# Shaping a nanobody against a DUF3349 domain-containing protein

The surface that this nanobody covers on its target, a DUF3349 domain-containing protein, is built from helices and the loops next to them. It mixes hydrophobic side chains with charged ones and with exposed backbone. All structures and binding effects described here are computed, and none has been measured.

Target sequence: MGEKLSPADLELYQRTDEVLHNVWDPIGVANAPMARDEYHGYLPQVFRLLKEAASAEEISTYLESIATERMGFNANPLQAREVAELLLEWKEVVDAKHTSSSGRS

Starting nanobody: EVQLVESGGGLVQAGGSLRLFCAASGFIFDNSNDAWLRQAPGKRREWVALISDGDNPYYAKSVKDRFTISRDNAKNTVSLQMNSLKPEDTAIYFCAKIQFYGDYIEVSWGQGTQVTVSS

In silico complex, binder last:
């Protein structure tokens, strides 16, 4: 809460938010601008998992627990895994972008 | 646990009207959004209409001015009046109650009701 996010962390947080809303979107509200914040309660934990180098399995298990236990869906482990892998790809892209510039430029 | 029971689906001619109902029972928090979503064959589920916990209605562009969402808190019902129906409105329609629990949400769904609009 009181910590400032680095530029890399701010970008990762934003990309995570975009993926949860636009790609995961288990409810189906991606096209409803007034529902943009429906997944914000889960965003900090997904971000923490990414920062803690969680595996695709750990991230997908968390997403599935939300979709099944909180949102009433049957399990969809293929989608959850695909979303988790996309999040990890963003983590790698963001890390590479900010790590390569941090001491050399 | 909130339970939702839907009714009102059916077959209707293009240009006609239909009214869907969603009756809720169980414990309902003060701050909930109620929504109608639909899923046509071969398509992803999409949002149609939402009424906020402040009773403000919102609509997807494709149904604005044709559909009206209403909520009766005394009867714990949400309805969707659908006018000027088109064949592209054919879908299974689901009601959903989106309840906020702290920073998290919990969603309850109806079983879905088929709406078929013939040309």
């Amino acid at each position: 809460m009181g910590e400032k996010l680095s530029p890399a962390d701010l970008e990762l947080y934003q990309r995570t938010d975009e993926v949860l809303h636009n790609v995961w979107d288990p409810i189906g509200v991606a096209n409803a601008p007034m529902a943009r914040d429906e997944y914000h309660g889960y965003l900090p934990q997904v971000f923490r998992l990414l920062k803690e180098a969680a595996s695709a399995e750990e991230i997908s298990t968390y997403l599935e627990s939300i979709a099944t236990e909180r949102m009433g869906f049957n399990a969809n482990p293929l989608q959850a895994r695909e979303v988790a892998e996309l999040l990890l790809e963003w983590k790698e892209v963001v890390d590479a972008k900010h790590t390569s510039s941090s001491g050399r430029s | 646990e909130v339970q939702l029971v839907e009714s009102g689906g059916g077959l209707v001619q293009a240009g006609g009207s239909l009214r869907l109902f969603c009756a809720a029972s169980g414990f309902i928090f003060d701050n909930s959004n109620d929504a109608w979503l639909r899923q046509a064959p071969g398509k992803r589920r999409e949002w149609v209409a939402l009424i906020s916990d402040g009773d403000n209605p919102y609509y997807a562009k494709s149904v604005k001015d044709r559909f009206t969402i209403s909520r009766d808190n005394a009867k714990n019902t949400v309805s969707l009046q659908m006018n000027s129906l088109k064949p592209e409105d054919t879908a299974i329609y689901f009601c959903a109650k989106i309840q906020f629990y702290g920073d998290y949400i919990e969603v309850s769904w109806g079983q879905g009701t088929q709406v078929t609009v013939s040309s």

Residues are numbered sequentially along each chain, not by an antibody scheme. Mutations are always in the nanobody, and target residues are identified as such. Each design is compared with the parent sequence, the best one so far. The first parent is the starting nanobody, which the model cannot place reliably on the target.

## Design 1

CDR3 receives asparagine in place of Phe100 and tryptophan in place of Val107, neither of which has known contacts. Predicted affinity is lower. The nanobody still lacks a reliable placement, so no contact explains the drop, and both mutations are discarded.

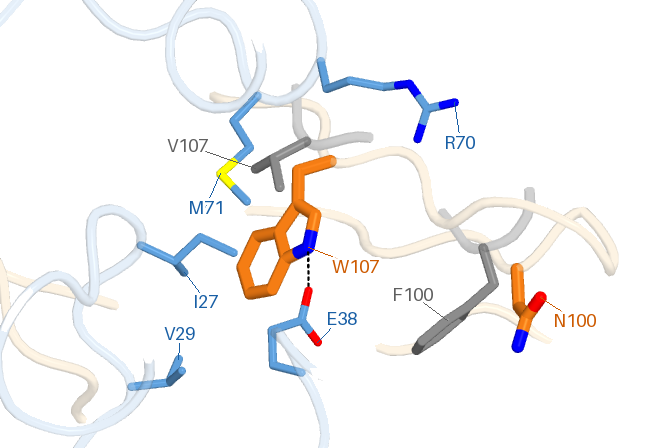
Tryptophan in place of Val107 and asparagine in place of Phe100, with old side chains gray, new ones orange, and target residues including Ile27, Glu38 and Arg70 blue. These views use one predicted model apiece and draw its polar contacts as dashes; some don't hold up in repeat predictions, and the text doesn't count them.

## Design 2

This design puts tyrosine in place of Asn33 in CDR1 and, in CDR3, aspartate in place of Gly102, glycine in place of Tyr104 and methionine in place of Ile105. It is less likely to bind, by the model. Its position stays uncertain, leaving the cause unknown.

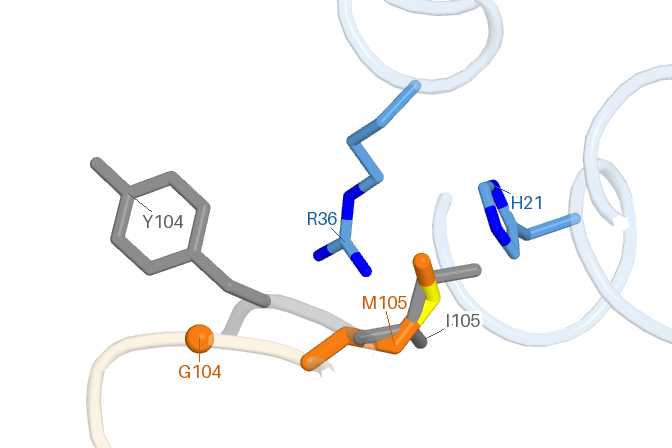
Methionine in place of Ile105 and glycine in place of Tyr104, with target His21 and Arg36.

## Design 3

Neighbouring CDR3 positions take tryptophan in place of both Glu106 and Val107. Predicted affinity falls. The added aromatic bulk yields no dependable binding mode, and the starting nanobody remains the parent sequence.

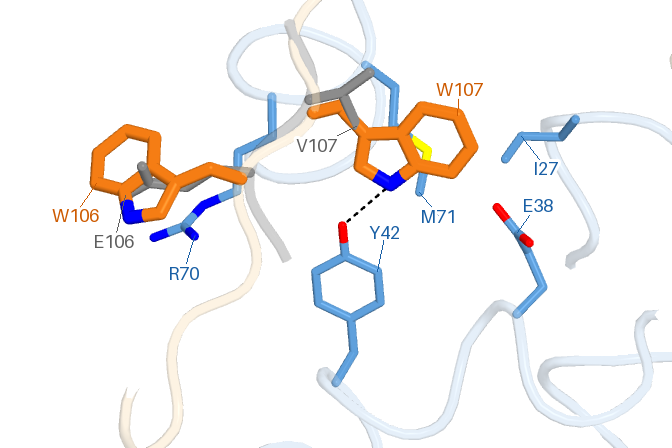
Tryptophans in place of Glu106 and Val107, with target Ile27, Glu38, Arg70 and Met71.

## Design 4

Tyrosine goes in place of Asn33 in CDR1, and glutamate in place of Tyr58 in CDR2. Neither old residue has an assignable partner. The modelled interface improves, and this becomes the parent sequence.

The nanobody now settles into a defined position. Tyr33 and Glu58 each lie against target Met34 and hydrogen-bond to its backbone, while Glu58 also touches target Pro33. Gripping this loop plausibly anchors the binder, though neither mutation can be credited alone.

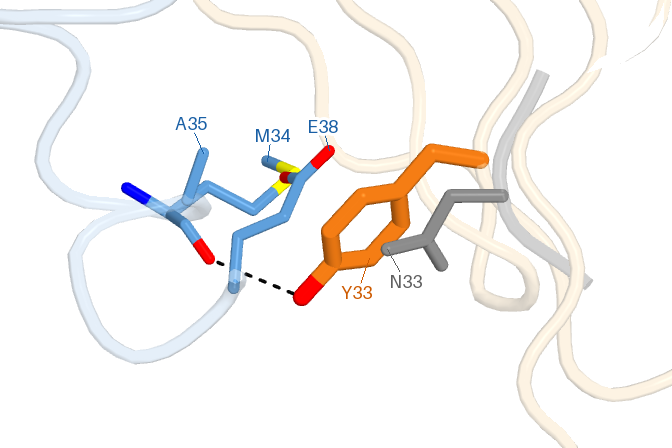
Tyrosine in place of Asn33, with target Met34, Ala35 and Glu38.

## Design 5

Tyrosine returns in place of Glu58, which holds target Pro33 and Met34. CDR3 takes phenylalanine in place of Ile98, which only grazes target Ile27 and Glu38. Predicted affinity is much lower, and the defined placement disappears. This parent may depend on the hydrogen bond from Glu58, but the two mutations are not separated.

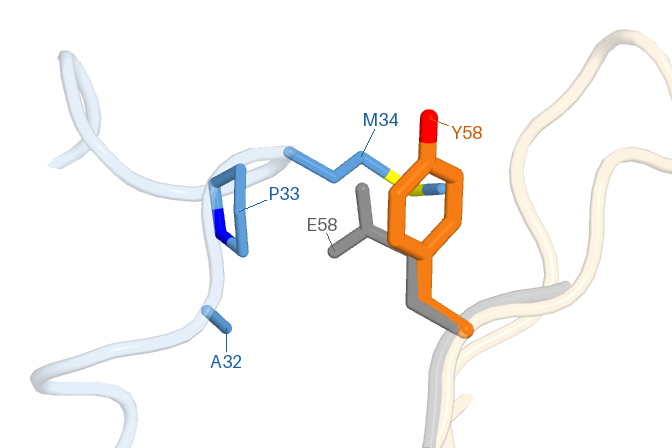
Tyrosine in place of Glu58, with target Ala32, Pro33 and Met34.

## Design 6

Asparagine in place of Tyr33 and phenylalanine in place of Glu58 alter the residues holding target Met34. Lysine goes in place of Ile98, near target Ile27 and Glu38. Aspartate goes in place of Ile105, which rests on target Glu38 and Met71 and hydrogen-bonds through its backbone to target Tyr42.

The modelled interface deteriorates sharply, leaving no trustworthy arrangement. Likely contributors are a lost grip on the loop and a new negative charge beside target Glu38.

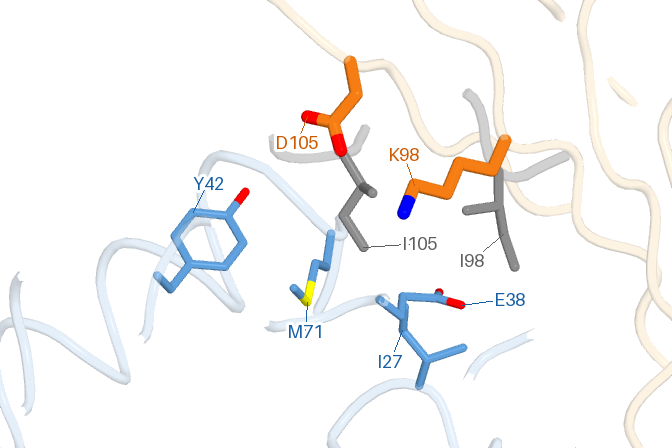
Aspartate in place of Ile105 and lysine in place of Ile98, with target Ile27, Glu38, Tyr42 and Met71.

## Design 7

Here alanine stands in place of Glu58, glycine in place of Tyr104 and lysine in place of Ile105. In the parent, Glu58 holds the target's Met34 loop, Tyr104 covers target Gly41 and Tyr42, and Ile105 lies against target Glu38 and Met71.

By the model, this design is far less likely to bind, and it cannot be placed with confidence. Disturbing several patches at once may remove too much support. Design 4 remains the parent.

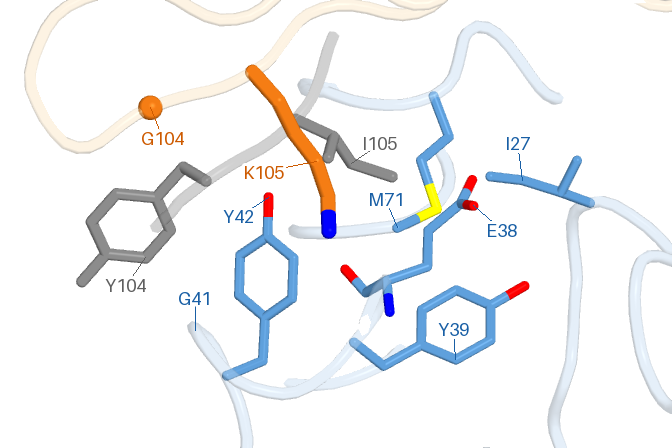
Lysine in place of Ile105 and glycine in place of Tyr104, with target Glu38, Gly41, Tyr42 and Met71.

## Design 8

The mutations are phenylalanine in place of Ile98, which scarcely reaches target Ile27 and Glu38, and histidine in place of Ile105, which contacts target Glu38, Tyr42 and Met71. Predicted affinity rises, and both are carried forward.

Phe98 sits against target Ile27 and Glu38, and His105 touches and hydrogen-bonds to that glutamate. Tyr33 leaves target Met34 to bond with the glutamate too. Tyr101 meets target Arg70, while Val107 loses target Ile27. The phenyl ring probably fills space that isoleucine leaves open, and histidine offers the carboxylate a polar partner, as a hydrocarbon side chain cannot.

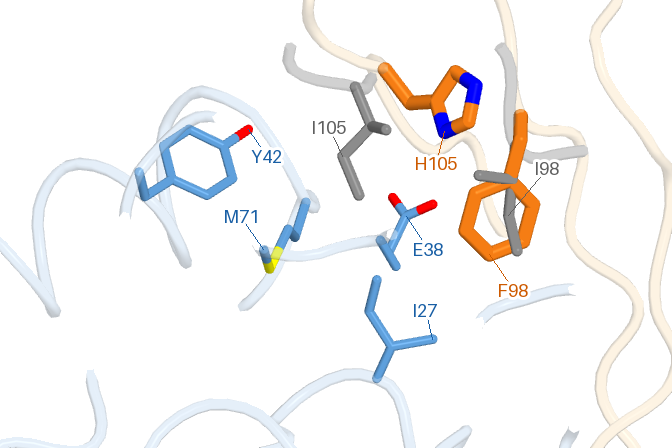
Histidine in place of Ile105 and phenylalanine in place of Ile98, with target Ile27, Glu38, Tyr42 and Met71.

## Design 9

CDR3 takes aspartate in place of Gly102, arginine in place of Asp103 and tyrosine in place of Glu106. Gly102 and Asp103 have no lasting target contact, and Glu106 just brushes target Arg70. Predicted affinity falls steeply, and the placement becomes unreliable. The sparse old contacts do not explain so large a loss.

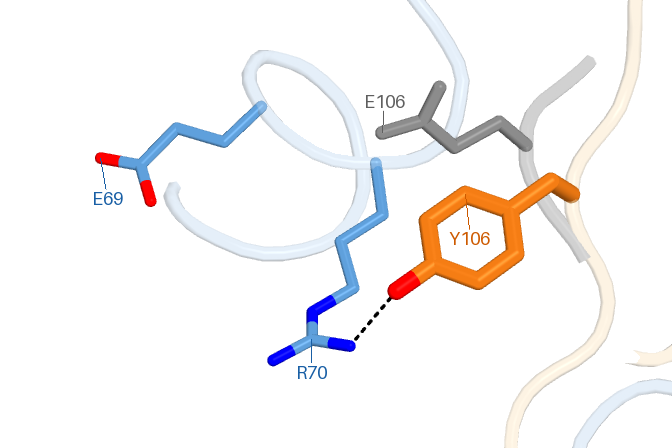
Tyrosine in place of Glu106, with target Glu69 and Arg70.

## Design 10

This design has aspartate in place of Gln99, glycine in place of Tyr104 and tyrosine in place of Glu106. Gln99 has no steady partner, and Glu106 skims target Arg70. Tyr104 lies across target Gly41, Tyr42 and Arg70, hydrogen-bonding to that glycine's backbone. Predicted affinity is higher, making this the parent sequence.

Tyr106 rests on target Arg70, and the backbones of Gly104 and Tyr101 hydrogen-bond to it, with Tyr101 giving up its packing there. Asp99 makes no steady contact. Glycine's flexibility may let the loop fit around the arginine, offsetting the lost ring.

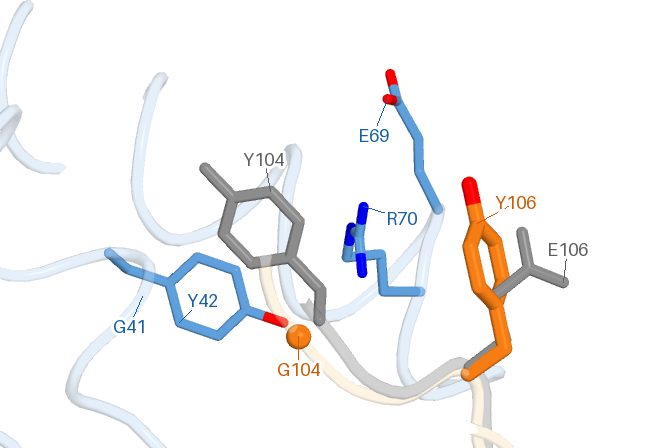
Glycine in place of Tyr104 and tyrosine in place of Glu106, with target Gly41, Tyr42 and Arg70.

## Design 11

CDR2 receives threonine in place of Pro57, which has no stable contact, and alanine in place of Glu58, on target Pro33 and Met34. CDR3 receives aspartate in place of Gly102, which grazes target Arg70, and threonine in place of Tyr106, which leans on it. The modelled interface deteriorates.

Ala58 still touches target Met34 but loses the hydrogen bond, and Thr57 hardly reaches that residue. Thr106 and Tyr101 lie against target Arg70, yet Asp102 only brushes it and Gly104 loses its bond. These losses may outweigh a new backbone hydrogen bond from Trp47 to target Asn31.

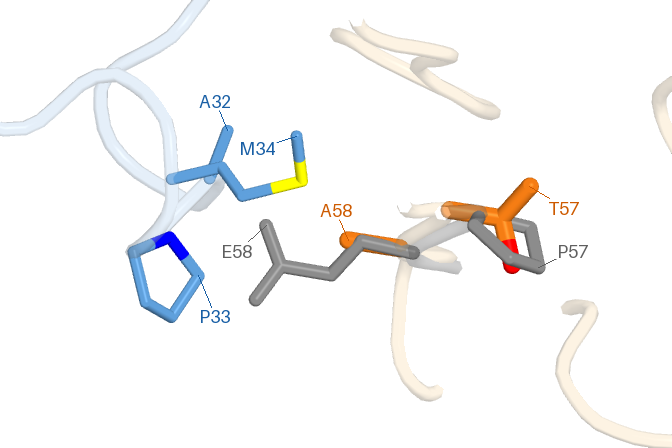
Alanine in place of Glu58 and threonine in place of Pro57, with target Ala32, Pro33 and Met34.

## Design 12

Isoleucine goes in place of Phe98, which contacts target Ile27 and Glu38, and arginine in place of Tyr106, which contacts target Arg70. The result is much less likely to bind, by the model, and has no dependable orientation. Isoleucine probably fills its space less well, while the new arginine may repel the target's.

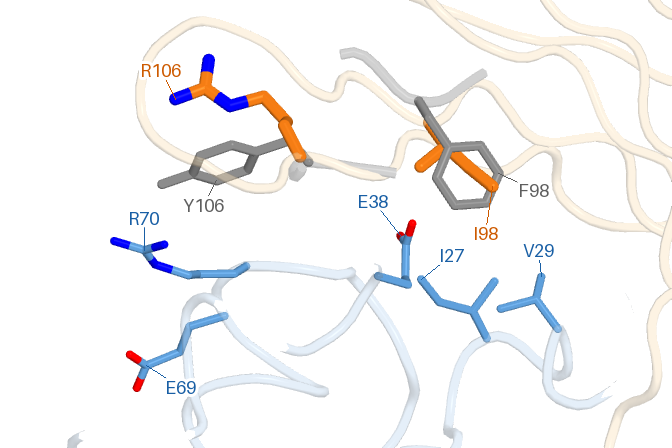
Isoleucine in place of Phe98 and arginine in place of Tyr106, with target Ile27, Glu38 and Arg70.

## Design 13

The mutations are glycine in place of Glu58, leucine in place of Phe98, arginine in place of Tyr101 and tryptophan in place of Tyr106. Glu58 engages the target's Met34 loop, Phe98 meets target Ile27 and Glu38, and both tyrosines contact target Arg70.

Predicted affinity is far lower. With no reliable structure, the cause cannot be traced to any one mutation. Design 10 stays the parent.

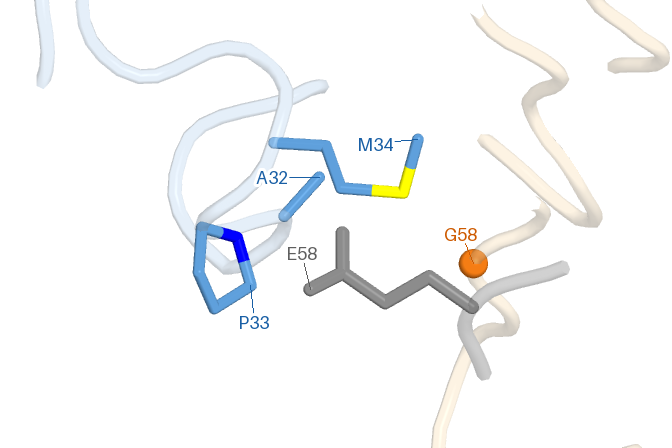
Glycine in place of Glu58, with target Ala32, Pro33 and Met34.

## Design 14

CDR2 takes serine in place of Asp53, which has no steady contact, and tyrosine in place of Glu58, on target Pro33 and Met34. CDR3 takes aspartate in place of Gly102, which skims target Arg70, and arginine in place of Asp103, which forms a salt bridge with it. Predicted affinity rises, and all four mutations are kept.

Asp102 takes over the salt bridge, while Arg103 lies along target Gly41 and Tyr42, despite the nearby like charge of target Arg70. Tyr58 rests on target Met34, and Ser53 has no lasting partner. Framework Trp47 trades target Pro33 for Met34 and gains a backbone hydrogen bond to target Asn31.

The gain may come from covering more surface while retaining a salt bridge. Context evidently matters, since Tyr58 accompanies a large loss in design 5, as do Asp102 and Arg103 in design 9. Perhaps that pair needs glycine at 104.

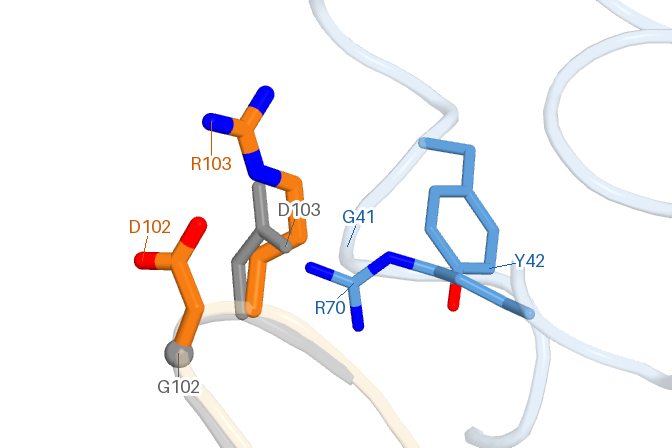
Arginine in place of Asp103 and aspartate in place of Gly102, with target Gly41, Tyr42 and Arg70.

## Design 15

Serine stands in place of Arg103, which covers target Gly41 and Tyr42, and asparagine in place of Tyr106, which leans on target Arg70. The modelled interface deteriorates severely.

Ser103 scarcely reaches target Gly41. Asn106 hydrogen-bonds to target Arg70, but the Asp102 salt bridge and the Gly104 backbone bond vanish. The larger side chains may be bracing this version of the loop.

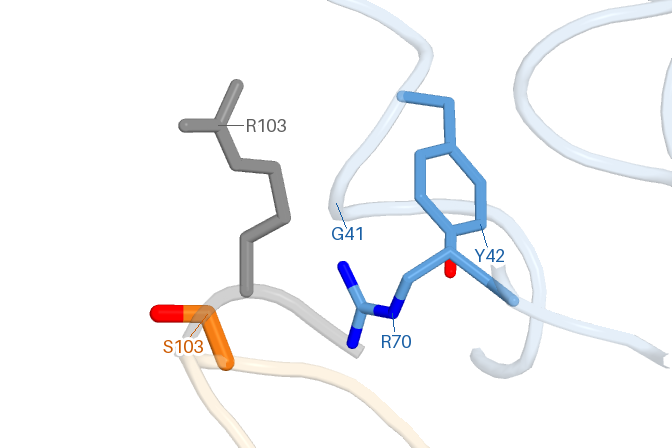
Serine in place of Arg103, with target Gly41, Tyr42 and Arg70.

## Design 16

This design puts phenylalanine in place of Tyr101, aspartate in place of Arg103 and lysine in place of Gly104. The backbones of Tyr101 and Gly104 bond to target Arg70, and Arg103 lies on target Gly41 and Tyr42.

Predicted affinity falls sharply, and no clear binding mode survives. Lysine may restrict the loop and bring positive charge near target Arg70, although its effect is not isolated.

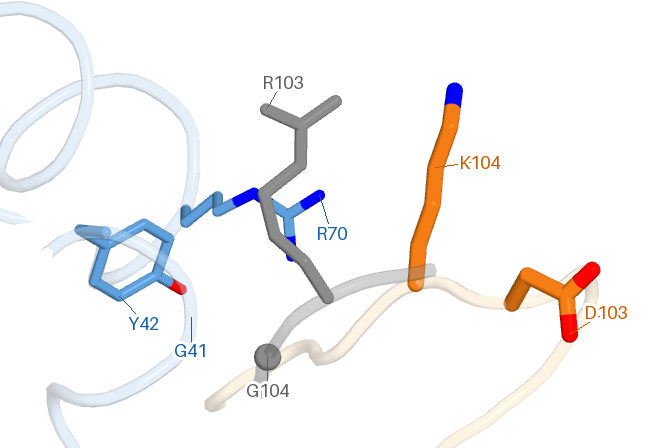
Aspartate in place of Arg103 and lysine in place of Gly104, with target Gly41, Tyr42 and Arg70.

## Design 17

Phenylalanine goes in place of Tyr58, on target Met34, and glutamate in place of Tyr106, on target Arg70. By the model, binding is far less likely, and the placement is uncertain. Glutamate might seem a natural partner for arginine, but in earlier parents Glu106 only grazes it. Losing the ring at 106 or the hydroxyl at 58 could be responsible.

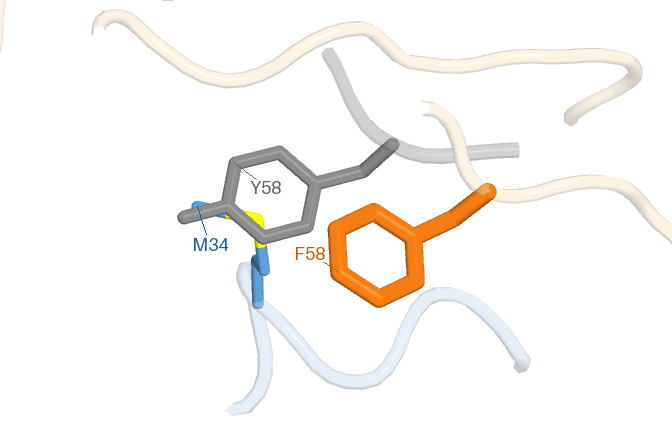
Phenylalanine in place of Tyr58, with target Met34.

## The resulting nanobody and its target

Design 14 is the best overall, with a confidently modelled interface and far higher predicted affinity than the start.

Final sequence: EVQLVESGGGLVQAGGSLRLFCAASGFIFDNSYDAWLRQAPGKRREWVALISSGDNPYYAKSVKDRFTISRDNAKNTVSLQMNSLKPEDTAIYFCAKFDFYDRGHYVSWGQGTQVTVSS

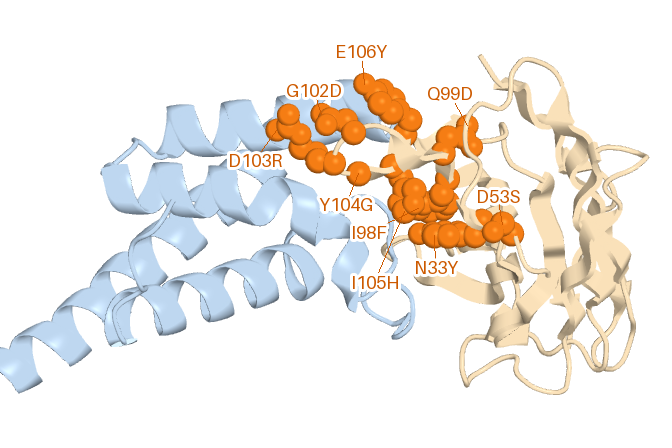
The whole final complex, with the target pale blue, the nanobody pale orange and side chains that differ from the start as orange spheres.

The predictions favor a binder that surrounds the target's Glu38 and Arg70. At the glutamate, they favor hydrogen-bond donors at nanobody positions 33 and 105, here tyrosine and histidine, beside a phenylalanine at 98 that also covers target Ile27. At the arginine, they favor an aspartate at 102, a tyrosine at 106 and backbone hydrogen bonds from Tyr101, Gly104 and Val107. A long side chain at 103 covers target Gly41 and Tyr42.

Unchanged framework residues carry much of the remaining interface. Arg44 and Arg45 bond to the target backbone from Val23 to Ile27, Leu37 and Trp109 meet target Ile27, and Trp47 joins CDR2's Leu50 and Tyr58 around target Met34.

The predictions argue against aliphatic residues at 98, lysine or aspartate at 105, small or charged residues at 106, and shortening Arg103 once Asp102 is present. These preferences all come from combined mutations, so each is best checked again when its neighbours change.